# Designing a minibinder against Imm1

A methionine sits on a loop of Imm1, an immunity protein from Actinomycetes, offering its flexible, greasy side chain to a binding partner. The site around it also includes a histidine, a tyrosine and several charged residues. Here a 63-residue minibinder is mutated against that surface, and each candidate is compared with the template, meaning the best design so far. All structures and binding effects come from computation, not experiment.

Target sequence: MTYVLIDYMASQEPLLDAADAAVLFDDTVTAILRHGGSGQSLWVGPAGAADDPSRYGLNLAKMDLRIDIDVDLDRAALTWQPDGSVAIELEPGPSLTVIESVDAAALVVTGTRARVSAATARAAFLEYAATGKRPTCVEWAPAES

Starting binder: MYERVEVEMDDGRIFTVWADVEVRRRPGLPPSPAIPIKAEGMTEIEIREALHHLREYYWRLIN

The predicted pose of the binder on its target:
Amino acid sequence: MTYVLIDYMASQEPLLDAADAAVLFDDTVTAILRHGGSGQSLWVGPAGAADDPSRYGLNLAKMDLRIDIDVDLDRAALTWQPDGSVAIELEPGPSLTVIESVDAAALVVTGTRARVSAATARAAFLEYAATGKRPTCVEWAPAES
Amino acid sequence: MYERVEVEMDDGRIFTVWADVEVRRRPGLPPSPAIPIKAEGMTEIEIREALHHLREYYWRLIN
């Protein structure tokens, strides 16, 4: 199974192996600084899962792991999209301001959802890239209803 | 550096966007363009179409 990382530019980058995925993640999370910000959303899932009947559209809700990350705050929100669960590591803290796409106004991700460090988000990403399953390196809370 | 770039859309319209073209290099993959853009007065689909055309254009230049 081939997995991809989708960033705010809608680029779909294949995840080749653990070392390559780590470099890609690190490069991707820092690239936002050139766009005038520090926070972005990323989606990770099977190649083709986000494909949309619209020629240029993407259905990002079909991706498995959503990562909202701010490198300056050292904080992220991890969402397991199939069931809406949220990763928990840190106490509630600052909200994040993230860019979901190059054309979008910034989105606020609340401090009650941004519950992991950047390092934990990276570890979860690498575990997903290796297993295709919800990462076990962090605890998960059920979706709020 | 963001610079103004003209993009010809599928229907022949010309849109202008600000683009900062960079090359992403990953071992085992061909070099690929990474193109942050800023756009005004375009819909989400139009922006994604413009990005597609820019990626294709710069792909050919670098490969």

Both chains have an Arg55 and an Asp20, so watch which chain is meant.

1. Q: The binder's Arg55, on its helix, hydrogen-bonds to the backbone of target Met9 and rests against target Ser11. How would a version differing only by p.Arg55Trp compare in affinity? A: Its predicted affinity is lower, and the template stays. The candidate has no reliable bound position. A rigid indole probably cannot reproduce the way arginine reaches the target backbone.

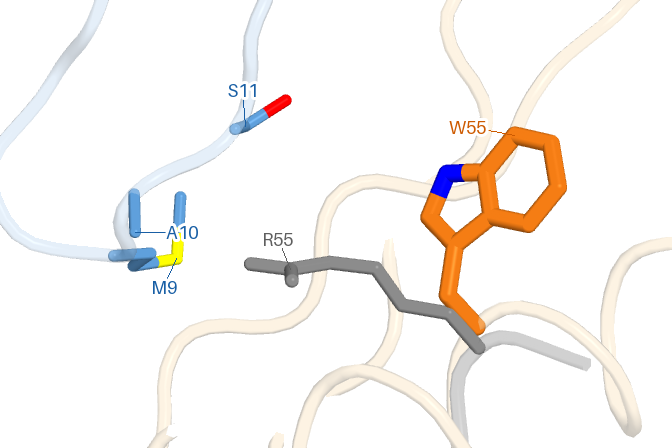
Close-up of p.Arg55Trp, with the old side chain in gray, the new one in orange, and target Met9, Ala10 and Ser11 in blue. In every panel, a dashed line is a polar contact in that particular model; only those that persist from model to model count as bonds in the text.

2. Q: Pro36, in the binder's third strand, lies against target Met9. Is p.Pro36Thr expected to keep, gain or lose binding? A: It is predicted to gain a great deal, and becomes the template. Threonine keeps the Met9 contact while touching and hydrogen-bonding to target His35. Binder Tyr2 and Asp20 now press against that histidine too, and the backbone of binder Glu44 hydrogen-bonds to target Asp103. Threonine suits strands and offers hydrogen-bonding groups that proline lacks, which may explain the gain.

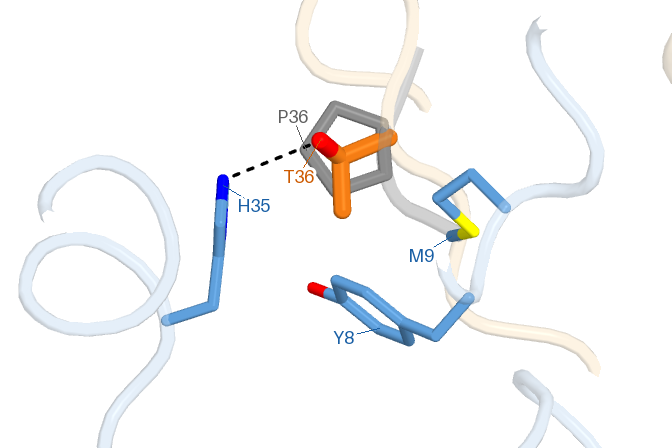
The p.Pro36Thr mutation with target Tyr8, Met9 and His35.

3. Q: Leu51, on the binder's helix, also touches target Met9. Does p.Leu51Tyr affect binding? A: It seems to: predicted binding weakens sharply, and no dependable complex emerges. The space beside the methionine may fit leucine but be too tight for an aromatic ring.

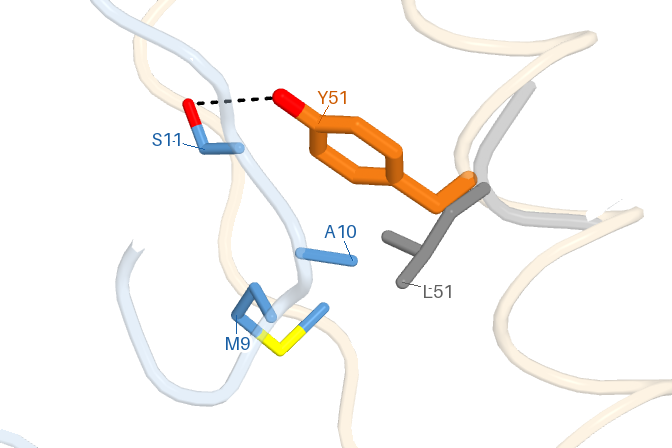
The p.Leu51Tyr mutation with target Met9, Ala10 and Ser11.

4. Q: Pro27, in a binder loop, only grazes target Leu16 and Asp20. Does p.Pro27Tyr help or hurt? A: It hurts predicted binding badly, leaving the binder's placement uncertain. So light a contact hardly explains the loss. Proline's rigidity may instead shape the loop from which binder Arg26 and Leu29 reach the target.

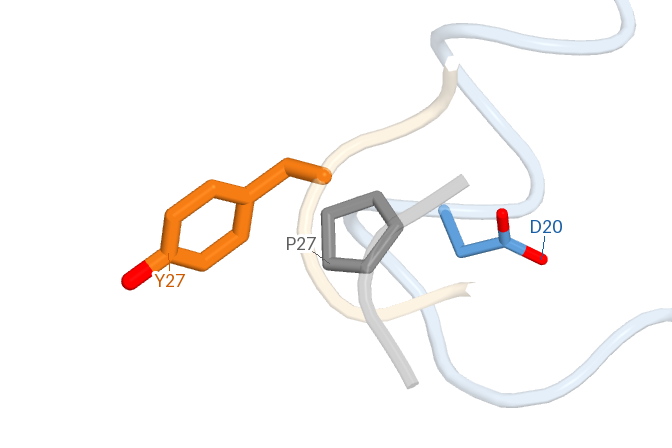
The p.Pro27Tyr mutation with target Asp20.

5. Q: Ile47, on the binder's helix, nestles against target Val102 and Asp103. What is the impact of p.Ile47Arg on binding strength? A: Computed strength decreases greatly, and the candidate finds no convincing fit. Arginine might look like a good partner for the aspartate, but compact hydrophobic packing against the valine probably matters more.

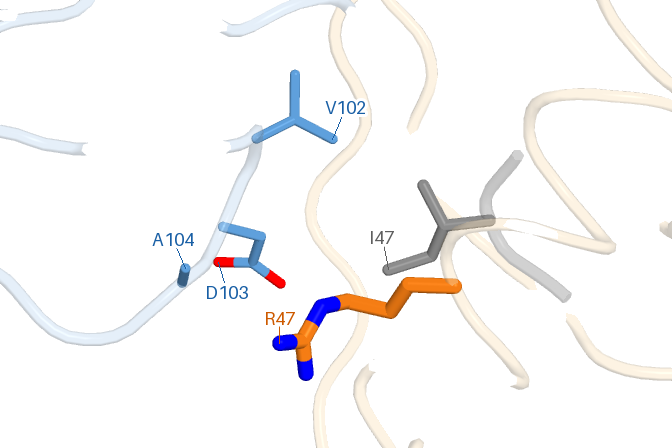
The p.Ile47Arg mutation with target Val102, Asp103 and Ala104.

6. Q: Asp10, in a binder loop, forms a salt bridge with target Arg55 and both touches and hydrogen-bonds to target Tyr56. Imagine the template with only p.Asp10Glu added: how would its affinity compare? A: Predicted affinity is roughly unchanged, so the template keeps aspartate. Glutamate makes the same interactions, suggesting that the loop can absorb an extra methylene when the carboxylate is preserved.

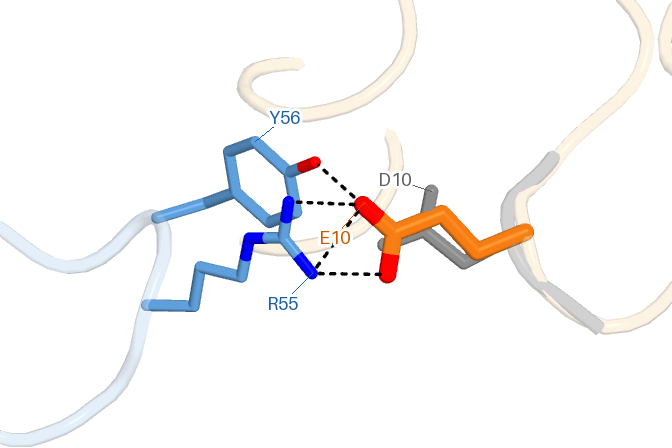
The p.Asp10Glu mutation with target Arg55 and Tyr56.

7. Q: The binder's Arg55 reaches from the helix to target Ser11 and the backbone of target Met9. Should we expect p.Arg55Gln to keep, gain or lose binding? A: Expect it to lose heavily. The model cannot place this candidate with any certainty. Glutamine can donate hydrogen bonds, but it is shorter and uncharged, so arginine's reach or its guanidinium group may be what counts.

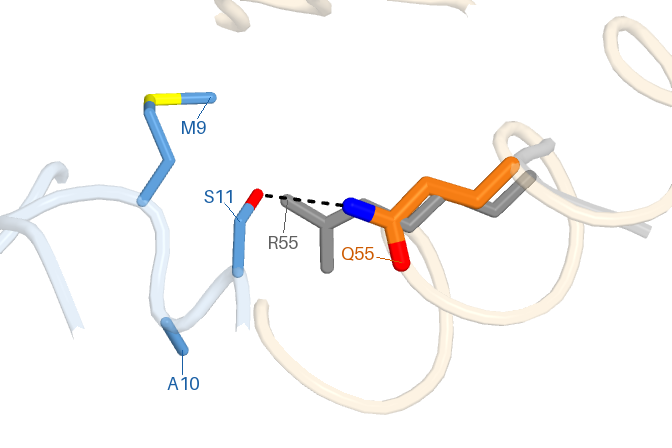
The p.Arg55Gln mutation with target Met9, Ala10 and Ser11.

8. Q: Take the same binder arginine, with its hold on target Met9 and Ser11. Does p.Arg55Asn change how the binder binds? A: Apparently so: modelled binding is far weaker. Asparagine makes no consistent contact with the target. Shorter even than glutamine, it probably cannot span the gap between the helix and the target backbone.

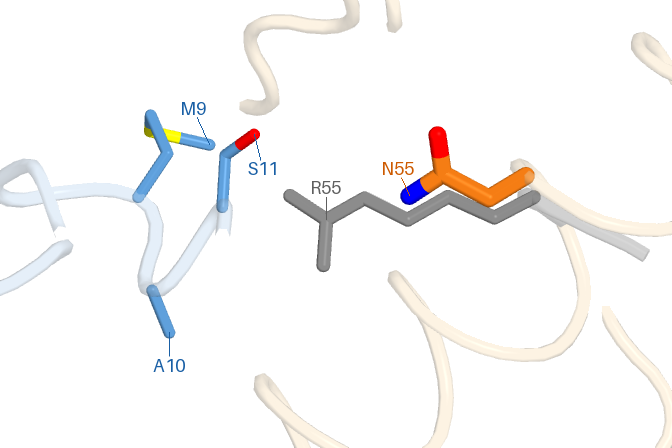
The p.Arg55Asn mutation with target Met9, Ala10 and Ser11.

9. Q: Glu49, on the binder's helix, leans on target Tyr56. Does p.Glu49Val help or hurt? A: It hurts a great deal in the prediction, which yields no trustworthy bound arrangement. Valine is short and branches next to the backbone, so it may cover the tyrosine poorly, unsettle the helix, or both.

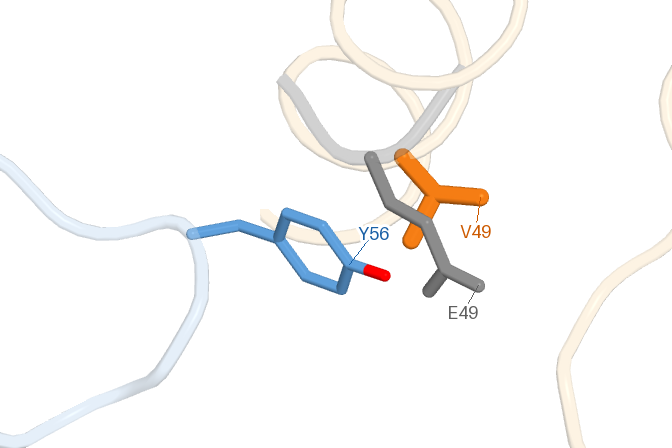
The p.Glu49Val candidate laid onto the template's pose, with target Tyr56.

10. Q: In the template, Ile37 on the binder's third strand just brushes target Met9 and Val102. What does p.Ile37Leu do to binding strength? A: Predicted strength is essentially unaffected, and isoleucine stays. Leucine brushes the same residues. The two side chains match in size and greasiness, and such loose contact probably does little to distinguish their shapes.

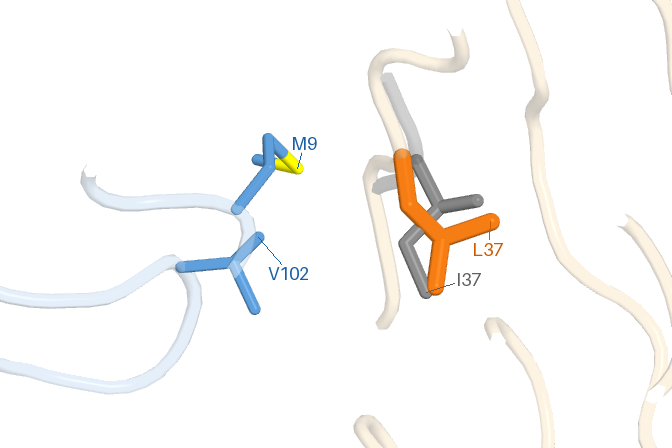
The p.Ile37Leu mutation with target Met9 and Val102.

11. Q: Glu44, on the binder's helix, touches target Asp103 and hydrogen-bonds to it through its own backbone, bringing two negative charges close together. How would affinity compare with p.Glu44Leu as the only change? A: Predicted affinity is much lower than the template's. Leucine keeps both the packing and the hydrogen bond while removing the apparent repulsion, so the contacts do not explain this result.

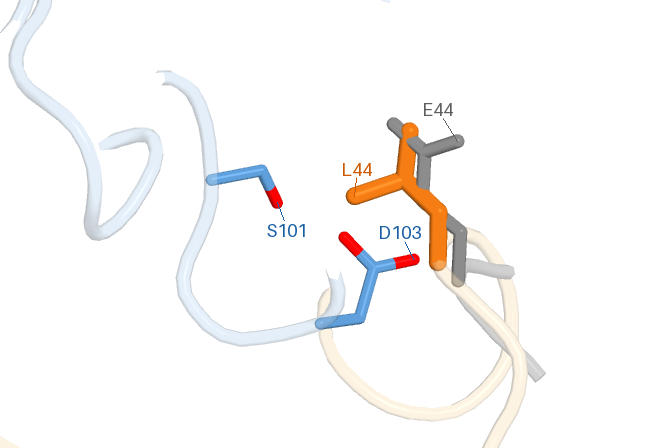
The p.Glu44Leu mutation with target Ser101 and Asp103.

12. Q: Back at binder Glu49, which lies against target Tyr56, is p.Glu49Met expected to keep, gain or lose binding? A: It is expected to keep it, and the template is unchanged. Methionine also rests on the tyrosine, so the negative charge looks dispensable. Unlike valine, glutamate and methionine are both long, flexible and comfortable in a helix, which may be what this position needs.

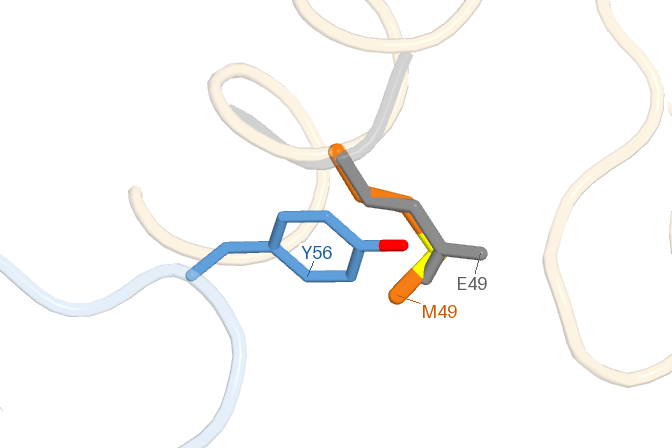
The p.Glu49Met mutation with target Tyr56.

13. Q: Binder Leu51 meets target Met9 from the helix. Does p.Leu51Trp affect binding? A: It seems to: computed binding weakens severely. Tryptophan touches both Met9 and Ser11 of the target, but binder Arg55, one helical turn away, loses its hydrogen bond to the Met9 backbone and its contact with Ser11. The ring probably crowds the arginine out. As with tyrosine here, bulk appears to be the problem.

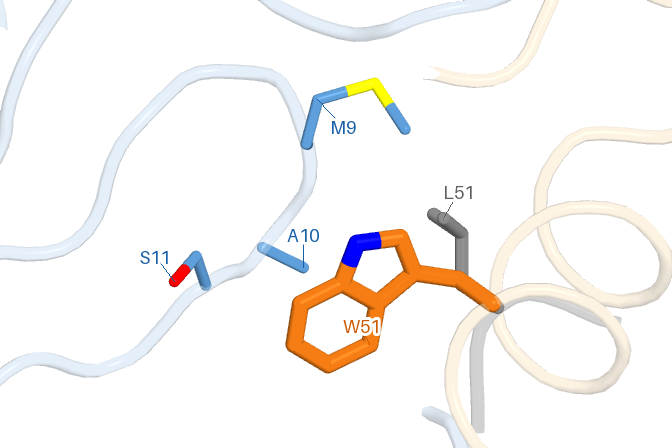
The p.Leu51Trp mutation with target Met9, Ala10 and Ser11.

14. Q: Arg24, in the binder's second strand, lies against target Glu13 and forms a salt bridge with it. Does p.Arg24Pro help or hurt? A: It hurts, with a large predicted loss and no well-defined complex. Proline cannot make the salt bridge and lacks the backbone NH used in strand pairing, so either the interface or the fold could be suffering.

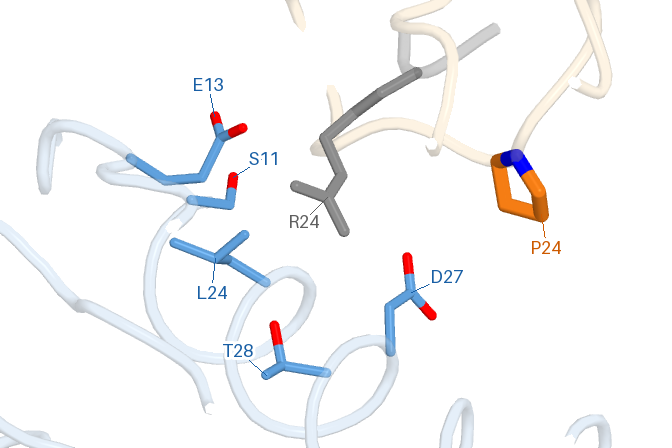
The p.Arg24Pro candidate laid onto the template's pose, with target Ser11, Glu13, Leu24, Asp27 and Thr28.

15. Q: At that same binder Arg24, paired with target Glu13, what is the impact of p.Arg24Tyr on binding strength? A: Modelled strength falls steeply, and the binder's position is again unresolved. Tyrosine is usually at home in a strand, so the missing positive charge is the simplest explanation that covers both substitutions.

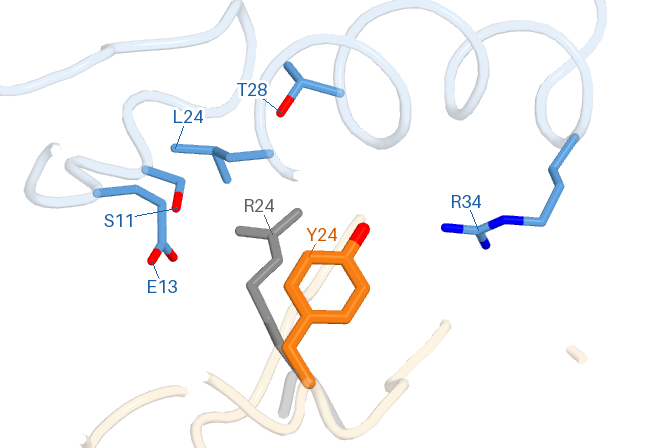
The p.Arg24Tyr candidate laid onto the template's pose, with target Ser11, Glu13, Leu24, Thr28 and Arg34.

16. Q: Ile35, in the binder's third strand, makes only glancing contact with target Met9. Picture a version differing only by p.Ile35Ala: how would its affinity compare? A: It is predicted to be far lower. Alanine still skims Met9, and binder Arg24 gains a salt bridge to target Asp7. However, target His35 loses its hydrogen bond with binder Thr36 and its packing with binder Tyr2 and Asp20. Isoleucine's bulk may brace the structure that presents those residues to the histidine.

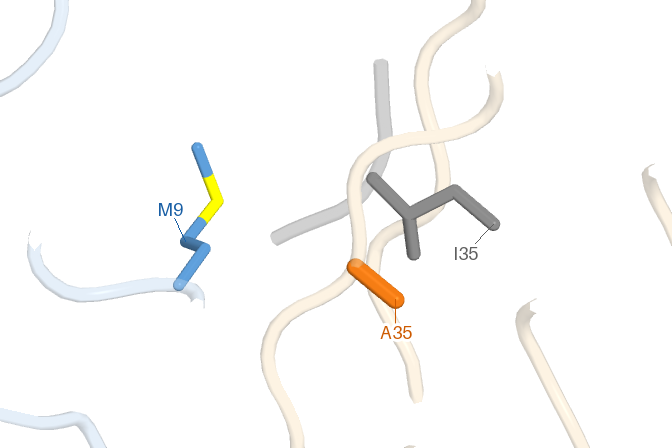
The p.Ile35Ala mutation with target Met9.

17. Q: Ala34, also in the binder's third strand, has no lasting contact with the target. Should p.Ala34Val keep, gain or lose binding? A: It is predicted to gain, and becomes the template. Valine has no lasting contact either, but binder Arg24 now touches target Leu24, while binder Glu44 meets target Val102 and gives up its backbone hydrogen bond to target Asp103. The benefit is presumably indirect: valine favors strands and may steady this one.

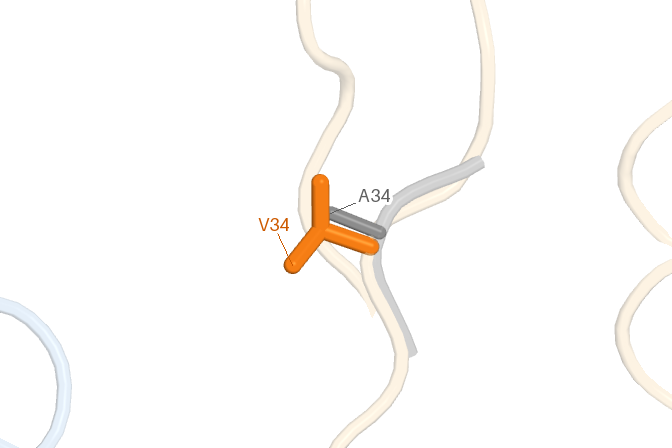
The p.Ala34Val mutation, with no target residue close enough to be drawn.

18. Q: Ser32, in the binder's third strand, sits just within reach of target Glu13. Does p.Ser32Asp affect binding? A: It appears to: predicted binding weakens greatly, with no credible placement on the target. The added carboxylate probably repels Glu13, and may disturb that residue's salt bridges with binder Arg24 and Arg26.

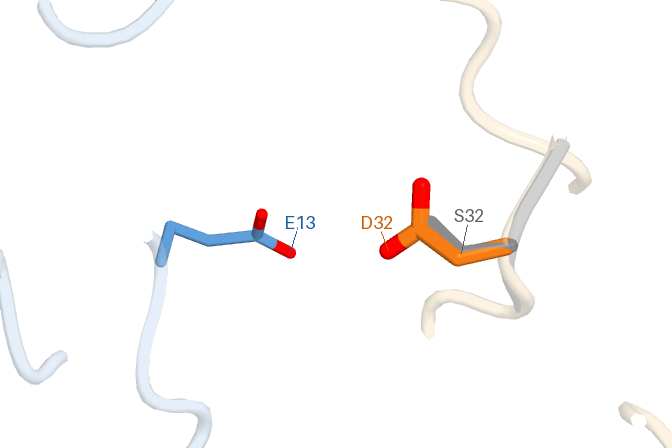
The p.Ser32Asp candidate laid onto the template's pose, with target Glu13.

The best design overall carries p.Pro36Thr and p.Ala34Val. It is predicted to bind far better than the starting binder, and its interface is modelled with confidence.

Final binder: MYERVEVEMDDGRIFTVWADVEVRRRPGLPPSPVITIKAEGMTEIEIREALHHLREYYWRLIN

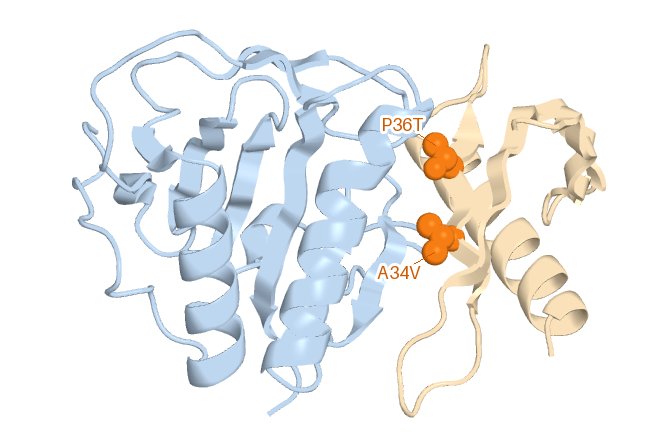
The whole final complex, with the target in pale blue, the binder in pale orange, and the side chains that differ from the start as orange spheres.

So what does Imm1 want from a binder? Around target Met9 and His35, the predictions favor threonine at binder position 36, which touches both, while binder Tyr2 and Asp20 also hydrogen-bond to the histidine. They prefer the branched Val34 and Ile35 to alanine in the same binder strand, although these have little or no contact with the target. Binder position 37 accepts isoleucine or leucine.

Along the binder's helix, the predictions favor aliphatic side chains at Ile47 and Leu51, both against target Val102 in the final model, and a long arginine at position 55 to reach the backbone of target Met9. Position 49 takes glutamate or methionine against target Tyr56, and position 44 does better with glutamate than leucine despite the acid nearby. Elsewhere, the favored charges are complementary: binder Arg24 and the unmutated Arg26 face target Glu13, and either acid at binder position 10 pairs with target Arg55.

The binder changes that the predictions disfavor are aromatic bulk at 51, arginine at 47, valine at 49, aspartate at 32, and the tested replacements of Arg24, Pro27 and Arg55. The best predicted binding comes from preserving the direct contacts together with the residues that appear to hold them in place.